Binder substitutions against a ribbon-helix-helix protein

The target is a ribbon-helix-helix domain-containing protein from Rhodospirillales, possibly a single domain of it. Its site consists mainly of strands, with a helix and a loop alongside.

Target sequence: MKLDRRIPRSLDEMADLSSLAAPPAVVTRSLTIGGRRASLRLEATIWDGLKDIAQSQGKSLEALCAEIHDSRTEGIPFATSVRVYVLNHFRSTAAGSTTLVA

Starting minibinder, 94 residues: SLAERRRRNEEENERIVKEIKKEADEFFKKGKISKDDLEFIKDAADQQLDTPPPQSSAAMLLDLLDFFKDSPGLFEIVKKIARKNGYGYLALNQ

Backbone model:
């Protein structure tokens, strides 16, 4: 019998990776952008953030995705651009708010 | 190590995605799918590689089969590649 595998994966590593490896649900949606089909595969929490941003800006989710698509950095996958956009939005909102949260 | 398993899994997924794209090119050349369908399946397959956290090849293929369930030509492509790679059991739809 082999016991020589690191029994571990040390407990700390396993705990950390399990936490990261226990993902939110991932949802793929198809979209029409500029008259052509596109797809986005994003974590449910990213979809939720995107919906919140679209609502706060008074536009549909699809319109926001189209704006991100049109302004994305070339060479960067669309889904990556969306994730970065959502992150930057909430970081910027937090940074622009001098106080904020209790 | 978990890092080594993750790396091997990612490499397998990259190979399978490349196979899907190659088969999609062949289906397009044979007139079985449109140009729009070709671009769409290539985009969707690439997004599977850009999904954190990493997923197994079985999970990736199941997600693609479900996503394309209403697109018979694209579903056939994914089903063919799944079968070729030992994942034919995933395409047993109810």

The binder initially meets the site with its second helix, its third helix and the connecting loop. All structures and outcomes here are computed, with no measurement of binding. Each step alters the parent, the best design so far, and its substitutions are carried forward only where stated.

1. What does tyrosine in place of Thr51, in the binder's loop, do? Predicted affinity is far higher, and this variant becomes the parent. Threonine touches target Val26 and Arg41, whereas Tyr51 hydrogen-bonds through its backbone to target Arg83. The binder shifts, and its Pro52 takes over contact with Val26 and Arg41, so the benefit may come from reseating the loop.

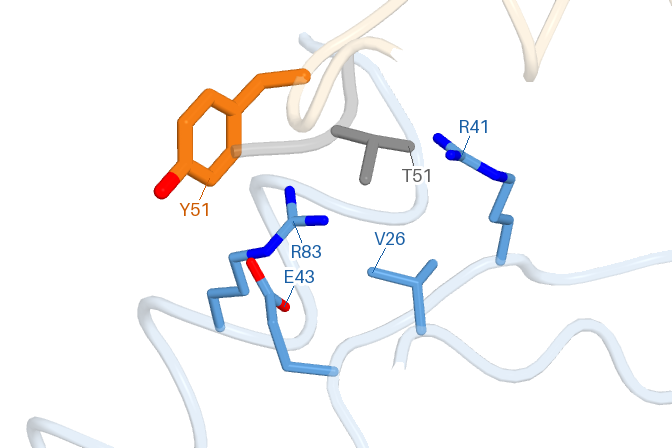
Tyrosine in place of Thr51, with the old side chain gray, the new one orange, and target Val26, Arg41, Glu43 and Arg83 blue. The close-ups each come from a single predicted structure, whose polar contacts are dashed; some don't hold up in repeat predictions, and the text doesn't count them.

2. What about isoleucine in place of Asp36, in the second helix, and glycine in place of Ala58, in the third? The pair is expected to hurt greatly. Asp36 forms a salt bridge with target Arg37, while Ala58 has no lasting contact. The variant cannot be placed reliably, perhaps because the charge is lost or glycine loosens the helix.

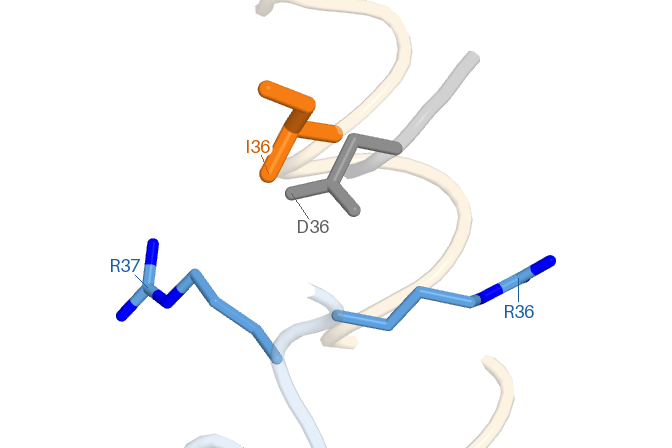
Isoleucine in place of Asp36, near target Arg36 and Arg37.

3. How does the binder fare with leucine in place of Gln47 and glutamate in place of Tyr89? It is predicted to bind far worse. From the second helix, Gln47 hydrogen-bonds to the backbone of target Ser39 and Arg41. Leucine lies against this strand but cannot make those bonds, a likelier cause than the fifth-helix change at position 89, which has no stable target contact.

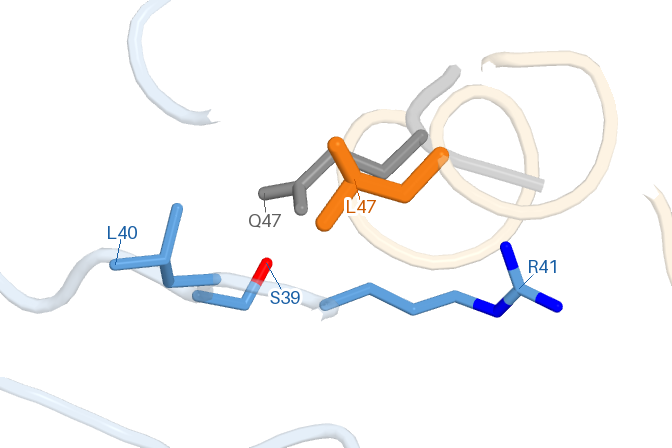
Leucine in place of Gln47, with target Ser39, Leu40 and Arg41.

4. What follows from lysine in place of Asp43 and glutamine in place of Phe67? Predicted affinity is much lower. On the second helix, lysine loses aspartate's hydrogen bonds to target Ser39. On the third, glutamine bonds to Ser39 and touches target Thr28, but gives up the ring's contact with target Arg29 and Ser30. Either loss could matter.

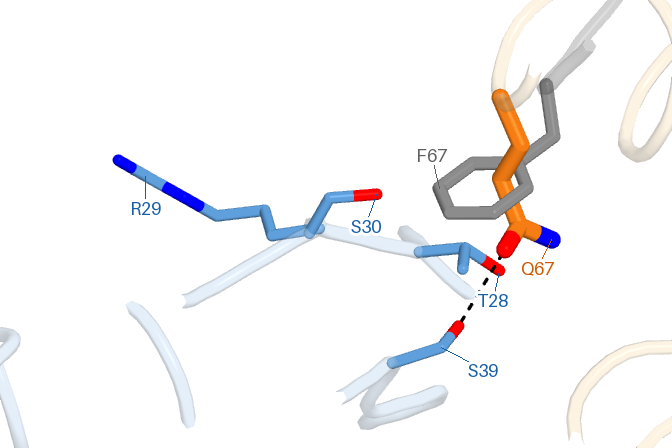
Glutamine in place of Phe67, with target Thr28, Arg29, Ser30 and Ser39.

5. How do histidine in place of Glu39 and leucine in place of Ala58 compare with the parent? Predicted binding is about the same. The salt bridge from the second helix's Glu39 to target Arg36 disappears, suggesting that it is dispensable. Position 58 still finds no lasting partner.

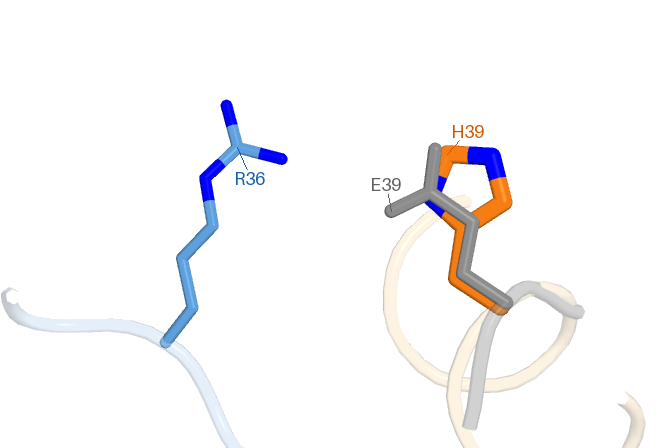
Histidine in place of Glu39, near target Arg36.

6. What happens with tyrosine in place of Asp36 and aspartate in place of Pro52? The variant is predicted to bind much worse, and its placement is uncertain. Tyrosine removes the charge that pairs with target Arg37. Aspartate puts an acid where proline rests against target Val26 and Glu43, which might repel the latter.

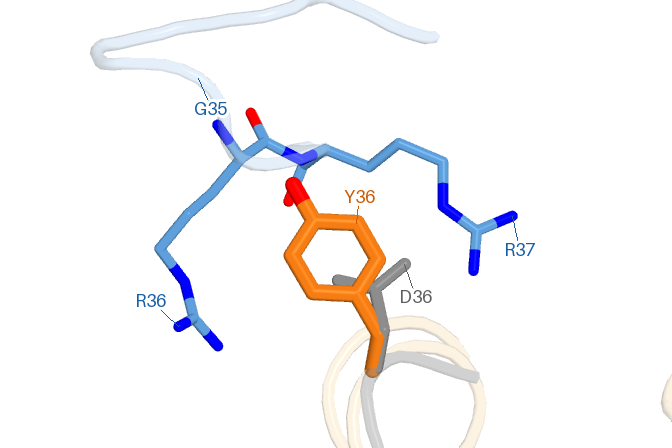
Tyrosine in place of Asp36, overlaid on the parent's pose, near target Gly35, Arg36 and Arg37.

7. What of asparagine in place of Ala44 and threonine in place of Tyr51? Together they are expected to hurt badly, and no dependable binding position emerges. Threonine reverses step 1. Ala44, in the second helix, only grazes target Ser39, and a larger side chain might crowd that spot.

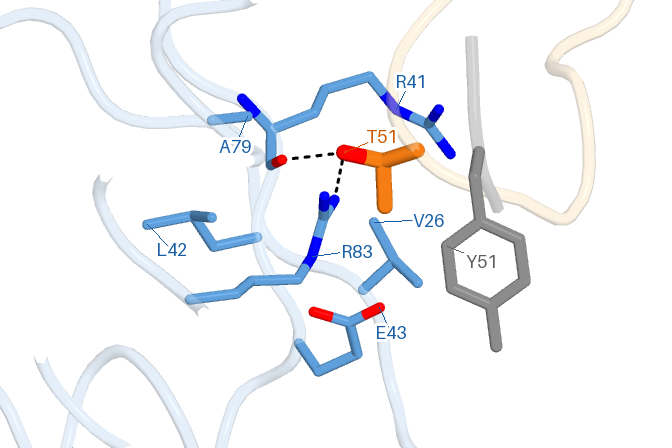
Threonine in place of Tyr51, with target Val26, Arg41, Ala79 and Arg83.

8. What does glutamate in place of Asp43 do alone? Predicted affinity is essentially unchanged. The longer acid makes the same hydrogen bonds to the backbone and side chain of target Ser39, so either length seems to fit.

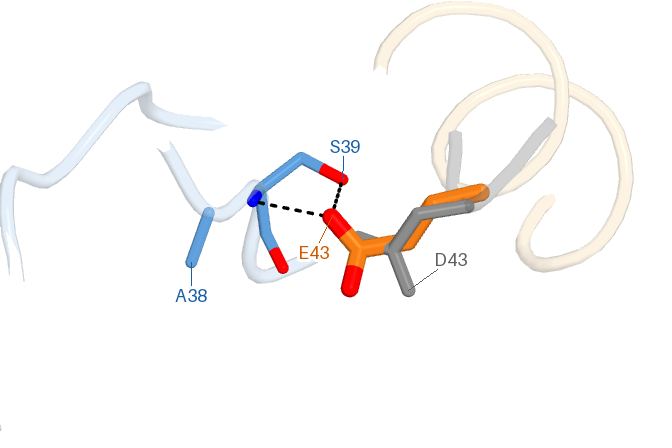
Glutamate in place of Asp43, beside target Ala38 and Ser39.

9. What if glutamine stands in place of both Asp36 and Phe67? The design is predicted to bind far worse. It shifts, and both salt bridges to target Arg37, from binder Asp36 and Asp37, are lost. Gln67 touches only target Ser39. The neutral amide apparently makes a poor stand-in for the acid, the ring or both.

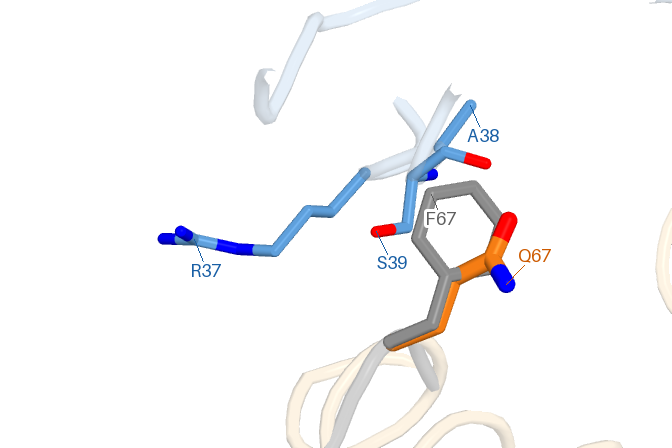
Glutamine in place of Phe67, with the parent overlaid on the new pose, near target Arg37, Ala38 and Ser39.

10. How does glutamine in place of Phe40, in the second helix, fare? This single substitution is expected to hurt severely. The parent's ring lies across target Arg37, Ala38 and Ser39, and without it the binder has no convincing placement. A broad nonpolar face probably anchors the helix on this strand.

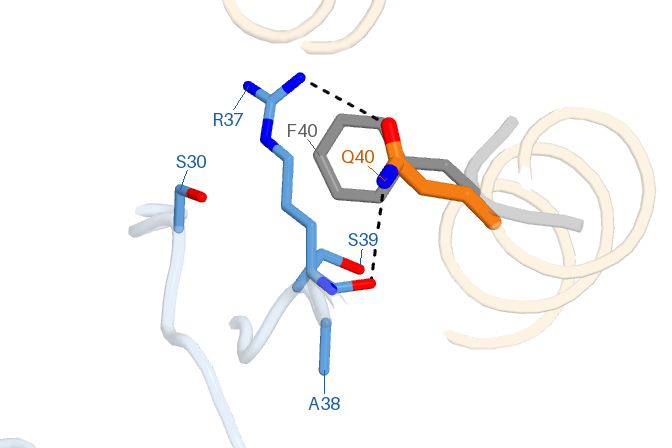
Glutamine in place of Phe40, with target Ser30, Arg37, Ala38 and Ser39.

11. What comes of methionine in place of Gln48 and tyrosine in place of Phe67? Predicted binding stays about level. Methionine, on the second helix, leans on target Arg41 as glutamine does. Tyrosine keeps the ring contacts and adds a hydrogen bond to target Ser39, but binder Asp43 and Gln47 lose theirs to that side chain, possibly an even trade.

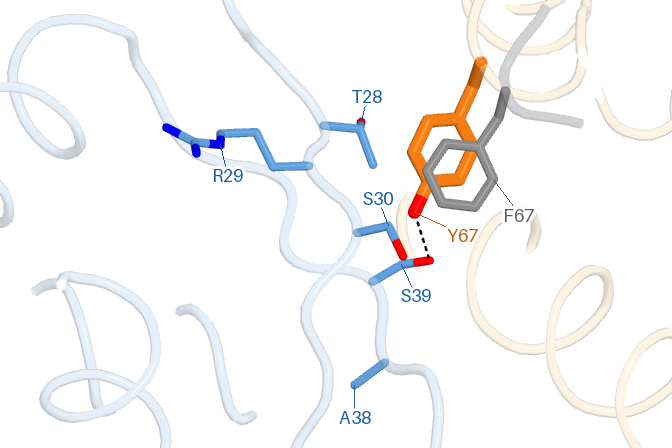
Tyrosine in place of Phe67, with target Thr28, Arg29, Ser30 and Ser39.

12. And tryptophan in place of Gln48, with aspartate in place of Pro54? Predicted affinity falls sharply. In the parent, Gln48 rests on target Arg41 and the loop's Pro54 brushes it. Added bulk or a more flexible loop could be responsible, but the modelled complex is too uncertain to tell.

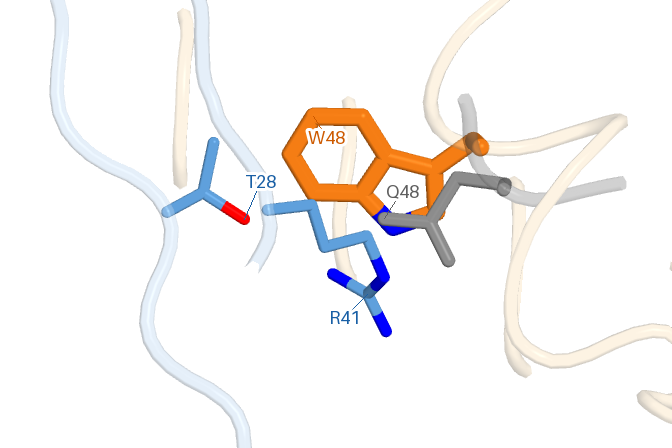
Tryptophan in place of Gln48, near target Thr28 and Arg41.

13. What does glutamate in place of both Asp43 and Asp50 do? The variant is predicted to bind better and becomes the parent. Binder Glu43 keeps the bonds to target Ser39, while position 50 in the loop extends its faint contact from target Arg41 to Pro77 and Ala79 as well. Step 8 points to Glu50, alone or with its partner, though such light contacts hardly explain the gain.

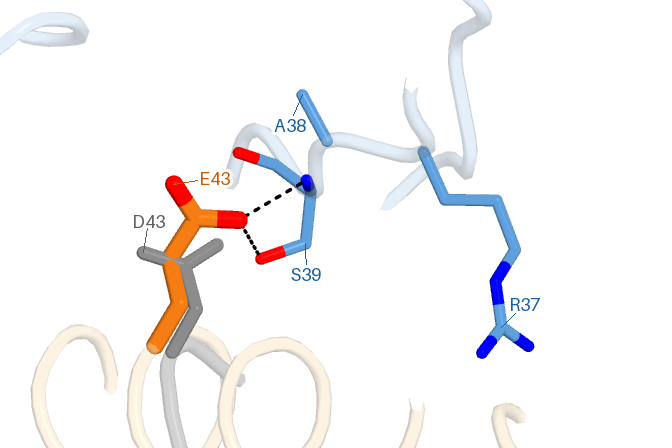
Glutamate in place of Asp43, with target Arg37, Ala38 and Ser39.

14. What does leucine in place of Gln47 do by itself? Predicted affinity is far lower. Leucine covers target Ser39, Leu40 and Arg41, but glutamine's hydrogen bonds to Ser39 vanish, as does binder Glu43's bond to that residue's backbone. As step 3 suggests, this strand seems to need a polar partner here.

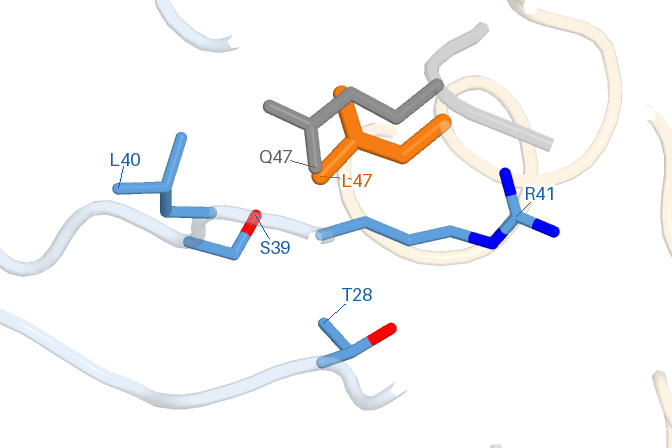
Leucine in place of Gln47, with target Thr28, Ser39, Leu40 and Arg41.

15. How about tryptophan in place of Gln48 and phenylalanine in place of Glu50? They are expected to hurt a great deal. Tryptophan reaches target Thr28 as well as Arg41, while phenylalanine only skims Arg41. Binder Gln47 loses its hydrogen bonds to target Ser39, suggesting that the added bulk disturbs it.

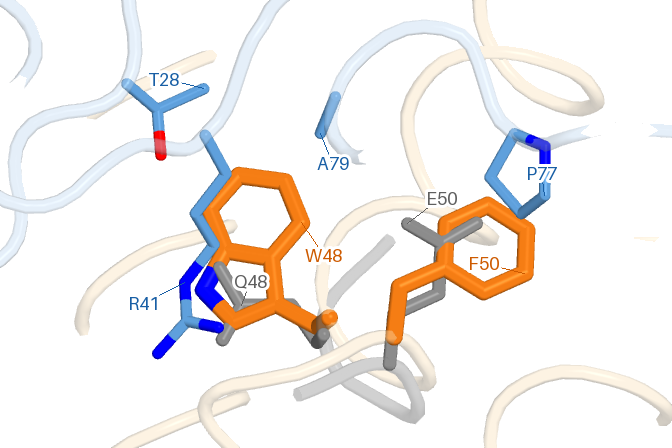
Tryptophan in place of Gln48 and phenylalanine in place of Glu50, with target Thr28, Arg41, Pro77 and Ala79.

16. What results from tryptophan in place of Asp36 and aspartate in place of Glu50? The design is predicted to bind much worse, with no trustworthy placement. Tryptophan cannot form the salt bridge to target Arg37, and aspartate undoes part of step 13. Earlier parents dock with Asp50, so suspicion falls mainly on position 36.

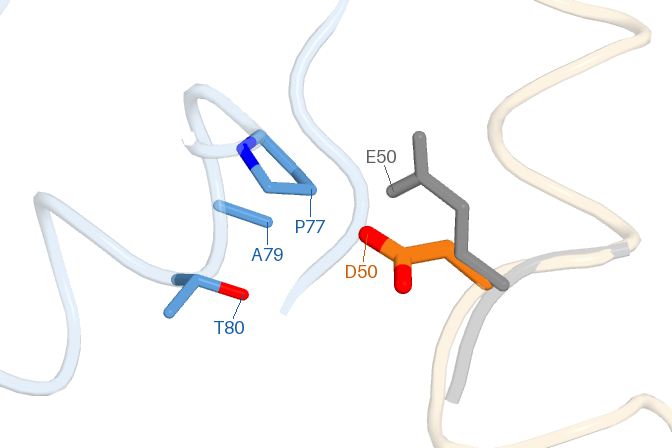
Aspartate in place of Glu50, near target Pro77, Ala79 and Thr80.

17. What happens with isoleucine in place of Glu50 and valine in place of Pro52? Predicted affinity drops steeply. Isoleucine loses glutamate's light contacts. Valine keeps proline's contacts with target Val26 and Arg41 but not with target Glu43. The binder shifts and its Tyr51 loses the backbone bond to target Arg83, so loop shape may be at stake.

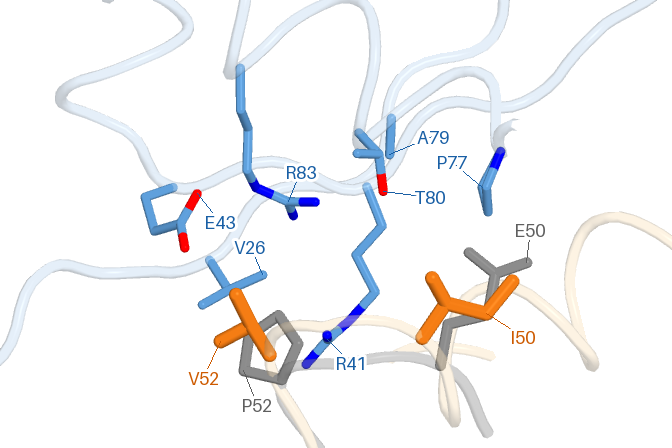
Valine in place of Pro52 and isoleucine in place of Glu50, with target Val26, Arg41, Glu43 and Arg83.

18. What of glutamate in place of Asp63 and tyrosine in place of Phe67, both in the third helix? The pair is expected to help, and it is carried forward. Unlike this parent's aspartate, Glu63 forms a salt bridge with target Arg41. Tyr67 keeps the ring contacts and hydrogen-bonds to target Ser39. The level result in step 11 hints that the longer acid matters, but neither substitution is tested alone.

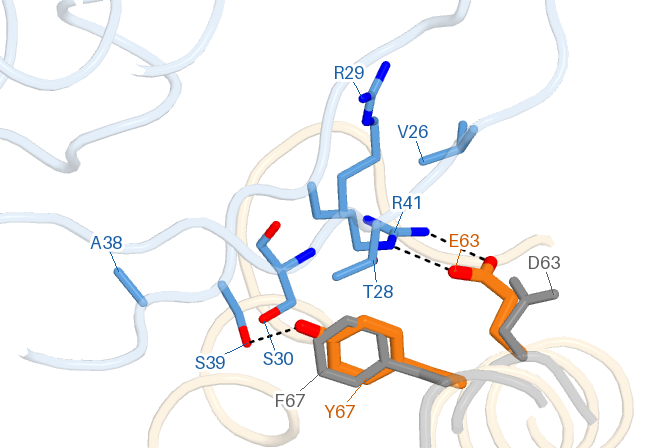
Tyrosine in place of Phe67 and glutamate in place of Asp63, with target Thr28, Ser30, Ser39 and Arg41.

19. How do leucine in place of Glu43 and tyrosine in place of Gln48 affect the binder? It is predicted to bind far worse. Leucine loses glutamate's hydrogen bond to the backbone of target Ser39, and binder Gln47 loses its own. Tyrosine still rests on target Arg41. The missing bonds are a plausible cause, though either substitution could contribute.

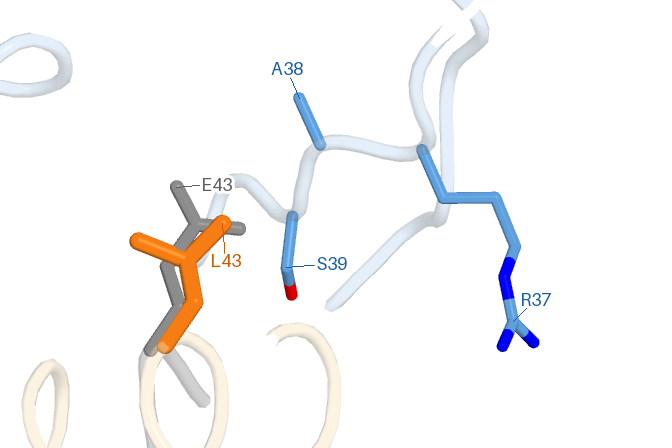
Leucine in place of binder Glu43, with target Arg37, Ala38 and Ser39.

The best design overall comes from step 18 and is predicted to bind far better than the start. It carries Glu43, Glu50, Tyr51, Glu63 and Tyr67, and its interface is modelled with confidence.

Final sequence: SLAERRRRNEEENERIVKEIKKEADEFFKKGKISKDDLEFIKEAADQQLEYPPPQSSAAMLLELLDYFKDSPGLFEIVKKIARKNGYGYLALNQ

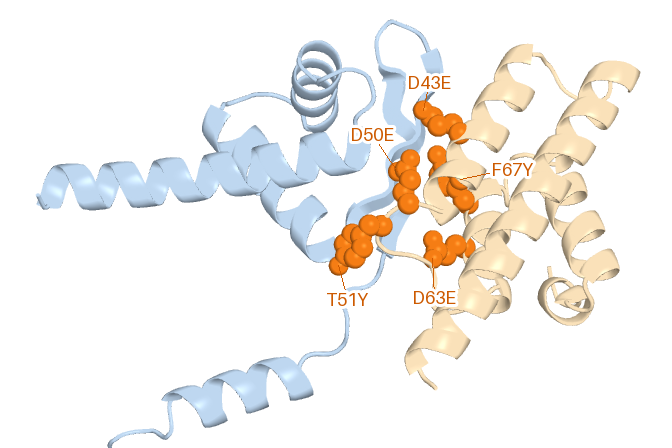
The whole final complex, with the target pale blue, the binder pale orange and the side chains that differ from the start as orange spheres.

Along the binder's second helix, the predictions favor acids at 36 and 37 facing target Arg37, with phenylalanine at 40 lying on the strands. They also favor an acid at 43 and glutamine at 47 to hydrogen-bond with the target backbone around Ser39. In the loop, they favor glutamate at 50, tyrosine at 51 by target Arg83, and proline at 52 against target Val26. On the third helix, the preferred pairing is glutamate at 63, reaching target Arg41, with tyrosine at 67 spanning target Thr28 to Ser30 and Ser39.

The clearest things to avoid are glutamine at 40, leucine at 47 and threonine at 51. Paired substitutions also argue, less directly, against removing the acids at 36 or 43, losing Pro52 or the ring at 67, and putting a large aromatic side chain at 48.